Fitting a nanobody to a mixed oily and charged surface

A surface that mixes hydrophobic and charged side chains poses a chemical problem: a binder must cover the oily patches without cutting the charges off from water or a partner. Such a site lies across the strands and loops of our target, a carboxypeptidase regulatory-like domain-containing protein from Dyadobacter sp. CECT 9275. The structures and effects described here are computed from models of the interface, not measured.

Target sequence: MLKILRLTPAFVGLSCGKDFPDAPTIVTGEVIDEAGAPVSGVLFILLGTKNSGLGSVSIFKETDESGINGKFHIEKVIPNDSKTTELLPADNEFYTFGLTHNIFLKKGDQYIILGNSIPIVPDKYGMTLIYRFKVVKK

Starting nanobody: QVQLVESGGGLVQSGDSLRLSCTASGRNFRSYDMGWYRQAPGKRRELVADIDTNGNTIYADSVKGRFTISRDNTKDTVYLQMNSLKPEDTAVYYCNAWHKRRYPAYWGKGTQVTVSS

Predicted complex (target, then binder):
């Protein structure tokens, strides 16, 4: 009687081999200034690409801005055909990173200047990833 | 150095259509991904649509099937055709020029779209 009901979708889904998790990858965090106060209005992009011929093409672009509390939150179920996934801060009318402001990523106990983007490797898909940024006026 | 100027916003009724235009001044329009973002009162800015240099498009789930982004590289212009407008589409719409490997990004000053019920 319960044989089919005990075969949950999770068991059936595991036989697909190289498939990425059905669970969303959650990318969240906070942005502070030099005084430790929250920084609002920083635009974050979670960008995915796939192969297209000899190059690549963007297949998803999920965004959020840091709020009054300095926090941002992005969720995405990463498509199986995603070759790369990365998180990057985008310039806007308030912040031009490298010109009006610098943005730093917390690594261990230190904030290190963020040069480009933060790659998200496939073994992190389906997890909650927490990032801390510092934005400093130049 | 790129300047972006949006046009085509206005006050419309639910179910109406609008077409936004964004004209770039400066060089290398064809080298940028172009996008439309929107910000409603009290809300964070969100991506609406993006079109890459090859014409591939990405849409927010909330606008799929209703909105169409297109570009004309001969006129340095990106368009947003907005059909079946809803009051929830009320926002300032911003044009964006963006290059993944290079920062800076460029933004327009926005154009207001208001959809009454």
């Amino acid at each position: 009687m319960l044989k089919i009901l005990r075969l949950t979708p999770a068991f059936v889904g595991l036989s697909c081999g190289k498939d990425f998790p059905d669970a969303p990858t959650i990318v969240t965090g906070e942005v502070i200034d030099e005084a430790g106060a929250p920084v609002s209005g920083v635009l974050f992009i979670l960008l995915g690409t796939k192969n297209s011929g000899l190059g690549s093409v963007s297949i998803f672009k999920e965004t959020d801005e840091s709020g009054i509390n300095g926090k941002f939150h992005i969720e995405k179920v990463i498509p199986n055909d995603s070759k790369t996934t990365e998180l990057l801060p985008a310039d806007n009318e308030f912040y031009t990173f490298g010109l009006t402001h610098n943005i730093f990523l917390k690594k261990g106990d230190q904030y290190i200047i963020l040069g480009n983007s933060i790659p998200i490797v496939p073994d992190k898909y389906g997890m909650t990833l927490i990032y801390r940024f510092k934005v400093v006026k130049k | 150095q790129v300047q972006l100027v949006e046009s085509g916003g206005g006050l419309v009724q639910s179910g109406d259509s609008l077409r936004l235009s964004c004209t770039a001044s400066g060089r290398n329009f064809r080298s940028y991904d172009m996008g439309w973002y929107r910000q409603a009162p009290g809300k964070r800015r969100e991506l609406v649509a993006d079109i890459d240099t090859n014409g591939n498009t990405i849409y927010a789930d909330s606008v799929k099937g209703r909105f169409t982004i297109s570009r004309d590289n001969t006129k340095d212009t990106v368009y947003l055709q907005m059909n079946s407008l809803k009051p929830e589409d009320t926002a300032v719409y911003y044009c964006n020029a963006w290059h993944k490997r290079r920062y800076p990004a460029y933004w327009g000053k926005g154009t207001q779209v208001t959809v009454s019920s």

Numbering is sequential along each chain, with no antibody scheme. At the start, the binder's framework residues Arg44 and Arg45 pair with target acids, while its Trp107 lies against target Leu43 and Asn92. Its CDR2 loop meets the target strand from Val57 to Lys61, and CDR3 reaches target Leu47, Leu88 and Asp91. Every edit is in the binder. Each variant is compared with the parent, the best design so far, and its edits are kept only if it ranks higher.

Problem: What happens with D52I in CDR2, plus W98V and P104N in CDR3?

Solution: The variant ranks far lower and has no reliable docked structure. Binder Asp52 and Pro104 only graze the target in the parent, whereas Trp98 rests on target Leu47 and Leu88. Valine may be too small to replace that ring, though the edits are not separated.

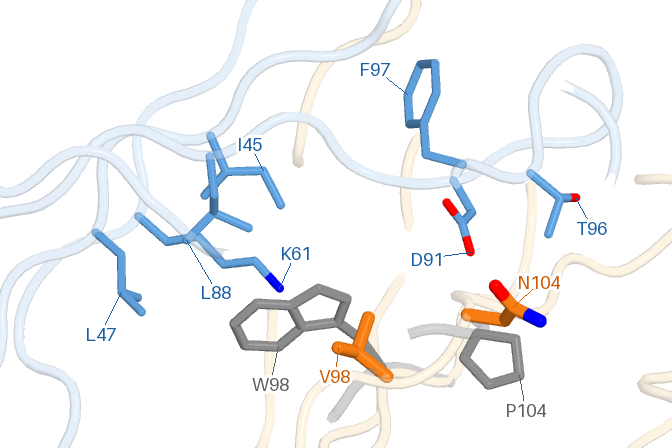
W98V and P104N on the parent's pose near target Leu47, Leu88 and Asp91, with old side chains gray, new ones orange and target residues blue. Only one of the repeated predictions is pictured each time, with dashes for its possible hydrogen bonds; a bond that most other predictions lack is treated as absent in the text.

Problem: How does I58F in CDR2 fare alongside Y103R and P104V in CDR3?

Solution: The set is predicted to be very harmful, leaving the pose uncertain. The parent's Ile58 fits against target Ser58, Ile59 and Phe60, where a rigid ring might not sit well. Its Tyr103 and Pro104 make only glancing contact, but could matter for loop shape.

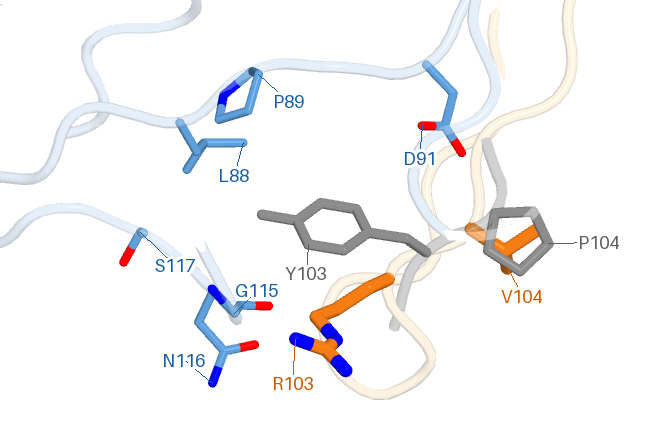
Y103R and P104V on the parent's pose near target Pro89, Asp91 and Gly115.

Problem: What follows from D50Y and I58V in CDR2, with A105P in CDR3?

Solution: This variant badly underperforms in silico, with no dependable pose. Tyrosine cannot reproduce binder Asp50's salt bridge to target Lys61, and valine offers the target strand less surface. Proline also lacks a backbone NH, which may disturb binder Ala105's backbone hydrogen bond to target Asp91.

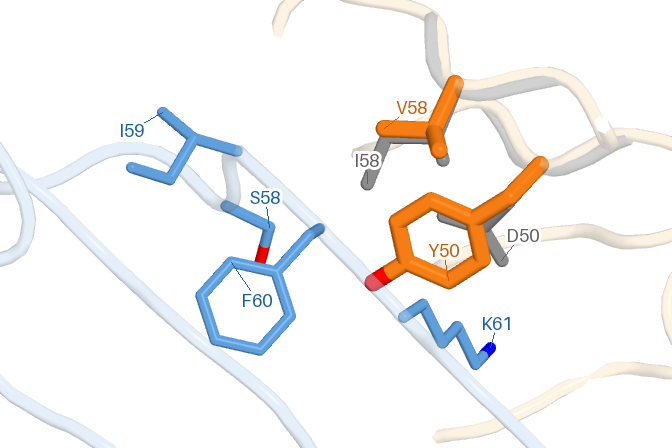
I58V and D50Y on the parent's pose near target Ser58, Ile59, Phe60 and Lys61.

Problem: CDR3 gains opposite charges through N96D and A105K. What is the effect?

Solution: Predicted affinity decreases sharply. Binder Asn96 brushes target Lys61 in the parent and Ala105 touches target Asp91, so the new charges look complementary. Yet no convincing complex emerges, perhaps because burying a charge costs more than an imperfect pairing repays.

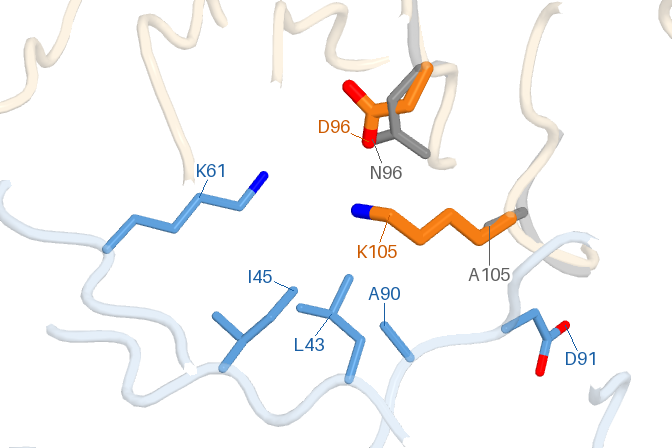
A105K and N96D on the parent's pose near target Ile45, Lys61 and Asp91.

Problem: What if CDR3 takes W98Q, P104K and A105I?

Solution: The edits are predicted to destabilize the complex severely, and the binder finds no clear placement. Polar glutamine replaces the ring lying on the target's leucines, while both residues beside target Asp91 grow. Any of these could be responsible.

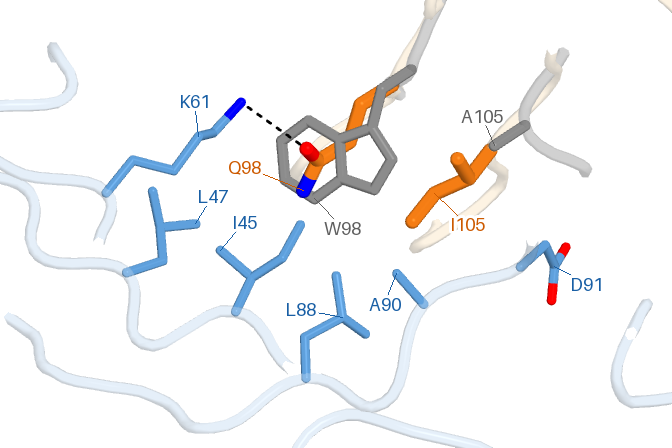
W98Q and A105I near target Leu47, Leu88 and Asp91.

Problem: What comes of pairing N56Y in CDR2 with W98V in CDR3?

Solution: The pair ranks much lower, without a trustworthy pose. The parent's Asn56 touches target Val57, which an aromatic ring could plausibly cover too. Suspicion falls more on shrinking binder Trp98, an edit shared with an earlier variant that fared as badly.

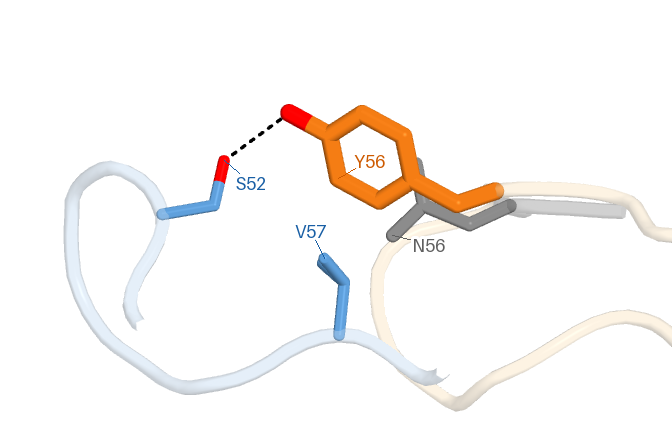
N56Y near target Ser52 and Val57.

Problem: How does the binder respond to D52Q in CDR2 and Y103V in CDR3?

Solution: The variant outperforms the parent in silico and replaces it. Where binder Asp52 hardly reached the target, the longer, neutral Gln52 presses against target Ser58 and hydrogen-bonds to its backbone. Binder Val103, like the tyrosine before it, makes only light contact. Elsewhere, binder Arg44 gains a hydrogen bond to the backbone of target Lys71, and binder Lys100 leaves target Leu47. Gln52 offers the simplest explanation, but is not tested alone.

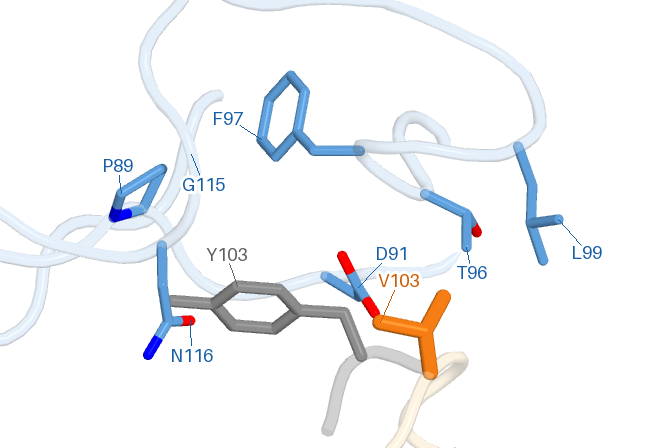
Y103V near target Pro89, Asp91, Thr96 and Phe97.

Problem: What does N56Y in CDR2 do when joined by K100R and P104R in CDR3?

Solution: Predicted affinity increases, and this variant becomes the parent. Binder Tyr56 extends the contact with target Val57 to Lys50 and Ile59. Binder Arg100 trades lysine's salt bridge with target Glu86 for a hydrogen bond to the backbone of target Ser56. Binder Arg104 lies along target Asp91 and Asn92, bonding to the latter's backbone, where proline touched target Thr96. The pose shifts and binder Asp33 pairs with target Lys61, so the gain may be widely shared. Evidently tyrosine at position 56 can be tolerated.

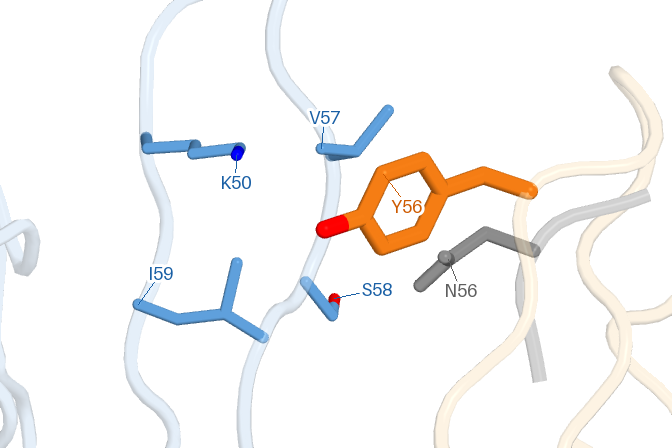
N56Y near target Lys50, Val57 and Ile59.

Problem: What is the result of D33F in CDR1, with V103I and R104S in CDR3?

Solution: The variant falls far down the ranking, and its docking is unresolved. Phenylalanine removes a charged partner of target Lys61, and serine is too short to copy binder Arg104's contacts. Even the added carbon at binder position 103 might crowd target Leu88 and Ala90, which the valine touches.

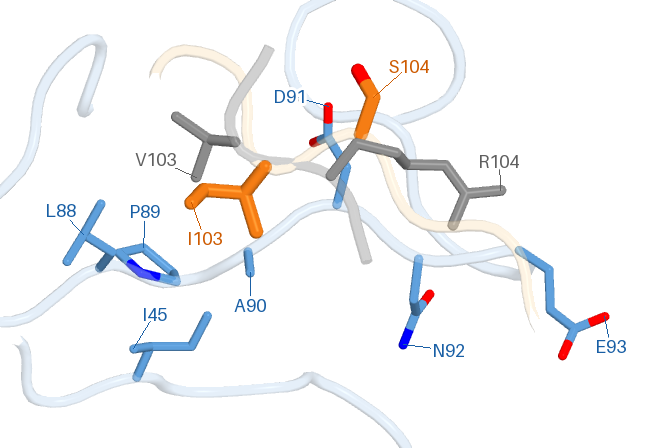
V103I and R104S near target Leu88, Ala90, Asp91 and Asn92.

Problem: How do Q52H in CDR2 and A105N in CDR3 compare with the parent?

Solution: Together they are predicted to be strongly harmful. Binder His52 bonds to the backbone of target Ser56 instead of Ser58 and touches Val57. Binder Asn105 still meets target Asp91 but loses alanine's backbone-to-backbone hydrogen bond. The pose moves, suggesting that these substitute contacts hold the loops in a less favorable position.

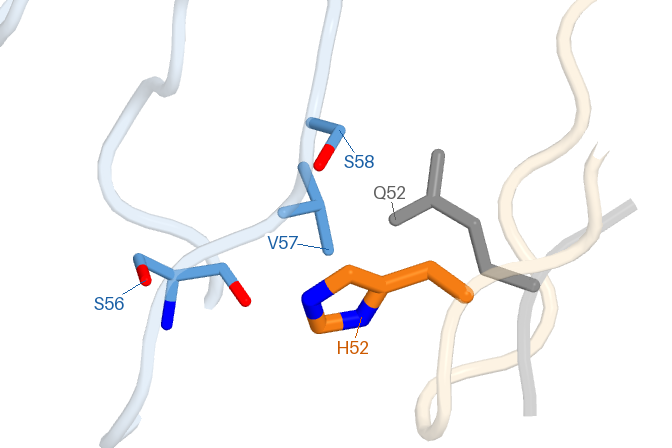
Q52H near target Ser56, Val57 and Ser58.

Problem: What happens when D50Q in CDR2 accompanies R100F and R102K in CDR3?

Solution: Predicted affinity drops steeply. Neutral Gln50 in the binder loses the salt bridge to target Lys61 and scarcely reaches it. Binder Phe100 rests on target Leu47 in place of arginine's hydrogen bond, and position 102 remains peripheral. The new oily contact apparently cannot offset the polar losses.

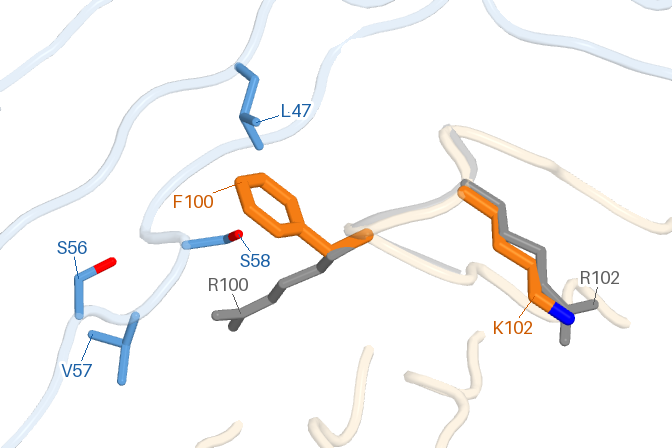
R100F and R102K near target Leu47 and Ser56.

Problem: What about D50N in CDR2 with R100S in CDR3?

Solution: The variant underperforms by a wide margin in silico. Binder Asn50 keeps aspartate's shape but loses the salt bridge to target Lys61, and Ser100 makes no lasting contact. Hydrogen bonds gained elsewhere do not compensate. Charge at position 50 probably matters, although position 100 changes here too.

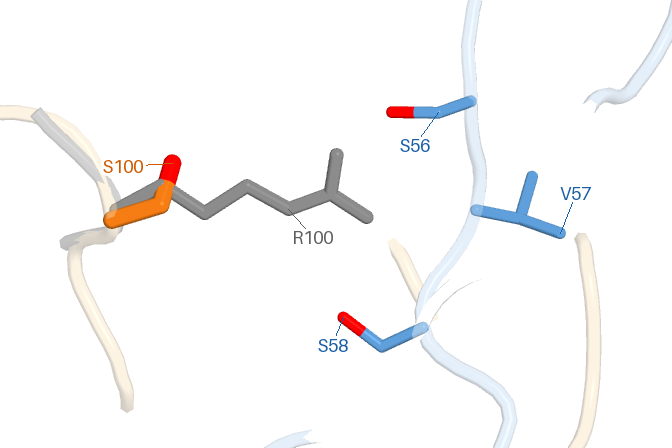
R100S near target Ser56, Val57 and Ser58.

Problem: Where does N54D in CDR2, with R102K and A105Y in CDR3, leave the design?

Solution: It ranks well below the parent. Binder positions 54 and 102 contribute little contact before or after. Binder Tyr105 spreads over target Ile45, Leu88, Ala90 and Asp91, but the backbone hydrogen bond to Asp91 disappears. Binder Trp98 also leaves target Ile45 and Ala90, so the two rings may compete for one patch.

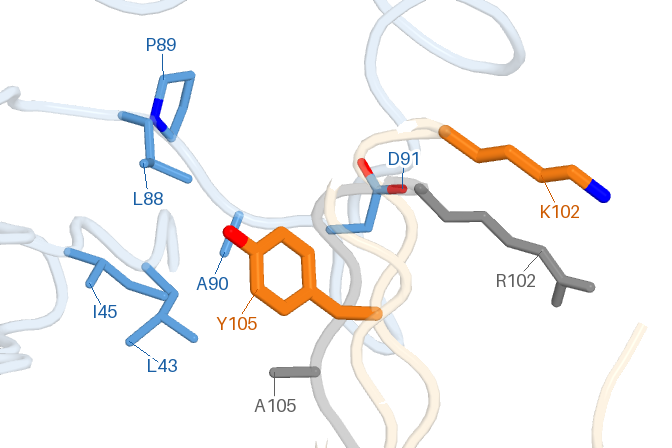
A105Y and R102K near target Ile45, Leu88, Ala90 and Asp91.

Problem: What follows Q52D in CDR2, with W98F and R100K in CDR3?

Solution: A large destabilization of the complex is predicted. Binder Asp52 keeps the hydrogen bond to target Ser58 but loses glutamine's packing. Binder Phe98 meets target Leu88 instead of Ile45 and Ala90, and Lys100 exchanges the bond to target Ser56 for contact with Leu47. The pose shifts, parting binder Asp33 from target Lys61. No single cause stands out.

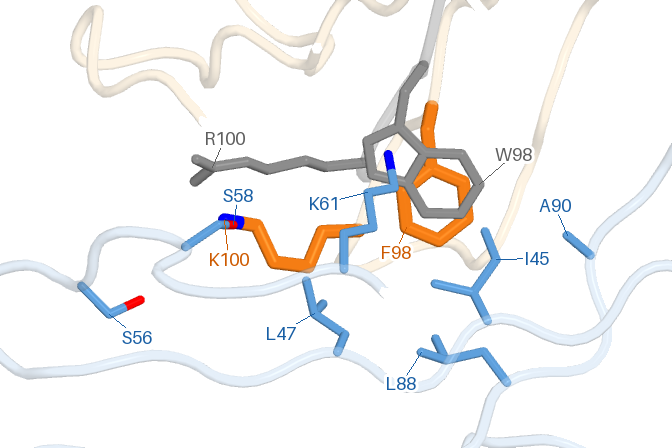
R100K and W98F near target Ile45, Leu47, Ser56 and Leu88.

Problem: What do Y56P in CDR2 and W98Y and A105W in CDR3 produce?

Solution: The combination is predicted to be helpful and becomes the parent. Binder Trp105 covers target Ile45, Leu88, Pro89, Ala90 and Asp91, while its backbone still hydrogen-bonds to Asp91. Binder Tyr98 withdraws from Ile45 and Ala90 and only skims target Leu88, and Pro56 retains just target Val57. The pose shifts, and binder Asp33 loses its salt bridge. The smaller ring at 98 may make room for Trp105 to take over the patch.

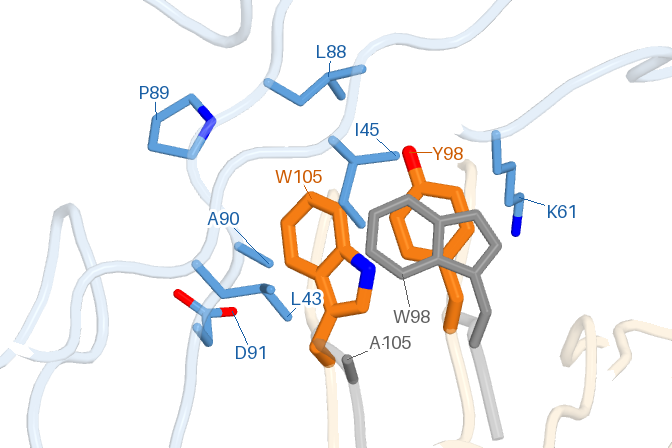
A105W and W98Y near target Ile45, Leu88, Pro89, Ala90 and Asp91.

Problem: How does CDR3 respond to Y98D and R104T?

Solution: Predicted affinity decreases greatly, even though binder Asp98 gains a salt bridge to target Lys61. The parent's Arg104 pairs with target Asp91, lies against Thr96 and bonds to the backbone of Phe97, whereas threonine merely grazes Asp91. Binder Trp105 also loses its backbone bond. Those losses seem to outweigh the new ion pair.

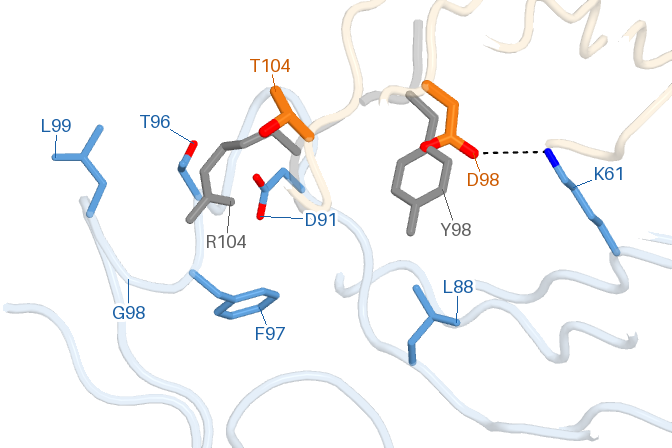
R104T and Y98D near target Lys61, Asp91, Thr96 and Phe97.

Problem: What is the effect of D50Y and Q52W in CDR2, with W105F in CDR3?

Solution: The variant ranks far lower, with no credible pose. Bulky rings replace the binder's polar partners for target Lys61 and Ser58, and phenylalanine offers less surface than tryptophan to the patch around target Leu88. Their separate effects are unknown.

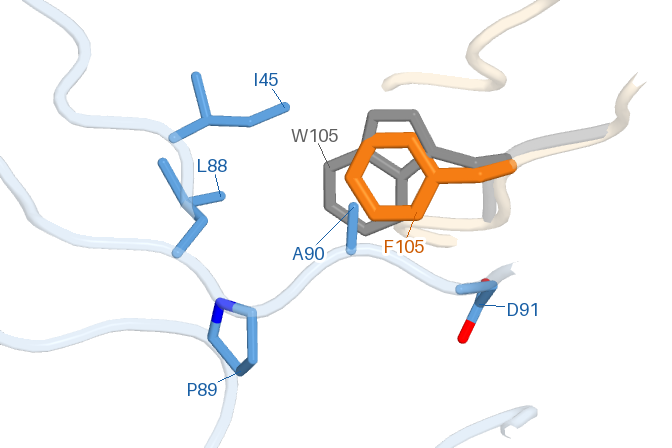
W105F on the parent's pose near target Ile45, Leu88, Ala90 and Asp91.

The best design overall carries D52Q, N56P, W98Y, K100R, Y103V, P104R and A105W. It ranks far above the starting nanobody, and its interface is confidently predicted.

Final nanobody: QVQLVESGGGLVQSGDSLRLSCTASGRNFRSYDMGWYRQAPGKRRELVADIQTNGPTIYADSVKGRFTISRDNTKDTVYLQMNSLKPEDTAVYYCNAYHRRRVRWYWGKGTQVTVSS

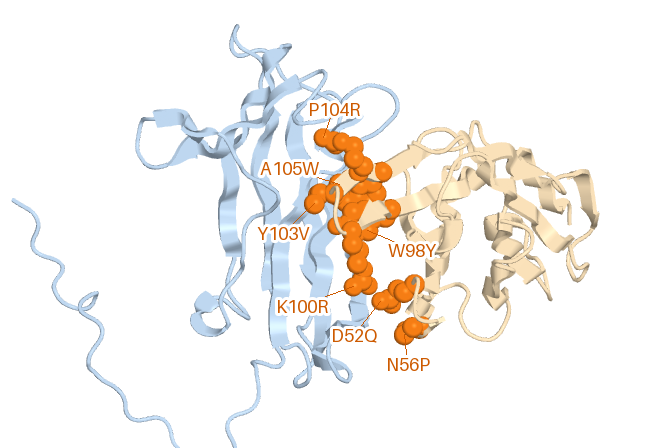
The whole final complex, with the target pale blue, the binder pale orange and side chains that differ from the start shown as orange spheres.

What does this target want? With no edit tested alone, the answer rests on patterns. Along the target strand from Val57 to Lys61, the predictions favor an acid at binder position 50 to meet Lys61, glutamine at 52 to reach the Ser58 backbone, and isoleucine at 58 for packing. Position 56 accepts tyrosine or proline against target Val57.

Over target Ile45 and Leu88 to Ala90, they favor a tryptophan, supplied from binder position 98 or, in the best design, from 105 with tyrosine at 98. The target's Asp91 loop suits arginine at binder position 104 and a backbone hydrogen bond from 105. The unedited framework completes the interface, with Arg44 and Arg45 pairing with target Asp64 and Glu93, Leu47 against target Lys61, and Trp107 on target Leu43 and Asn92.

The predictions disfavor variants that remove the charge at binder position 50, put a nonaromatic residue at 98, shorten Arg104 or lose the backbone bond at 105. An added ring or salt bridge is best avoided when it comes at the expense of these contacts.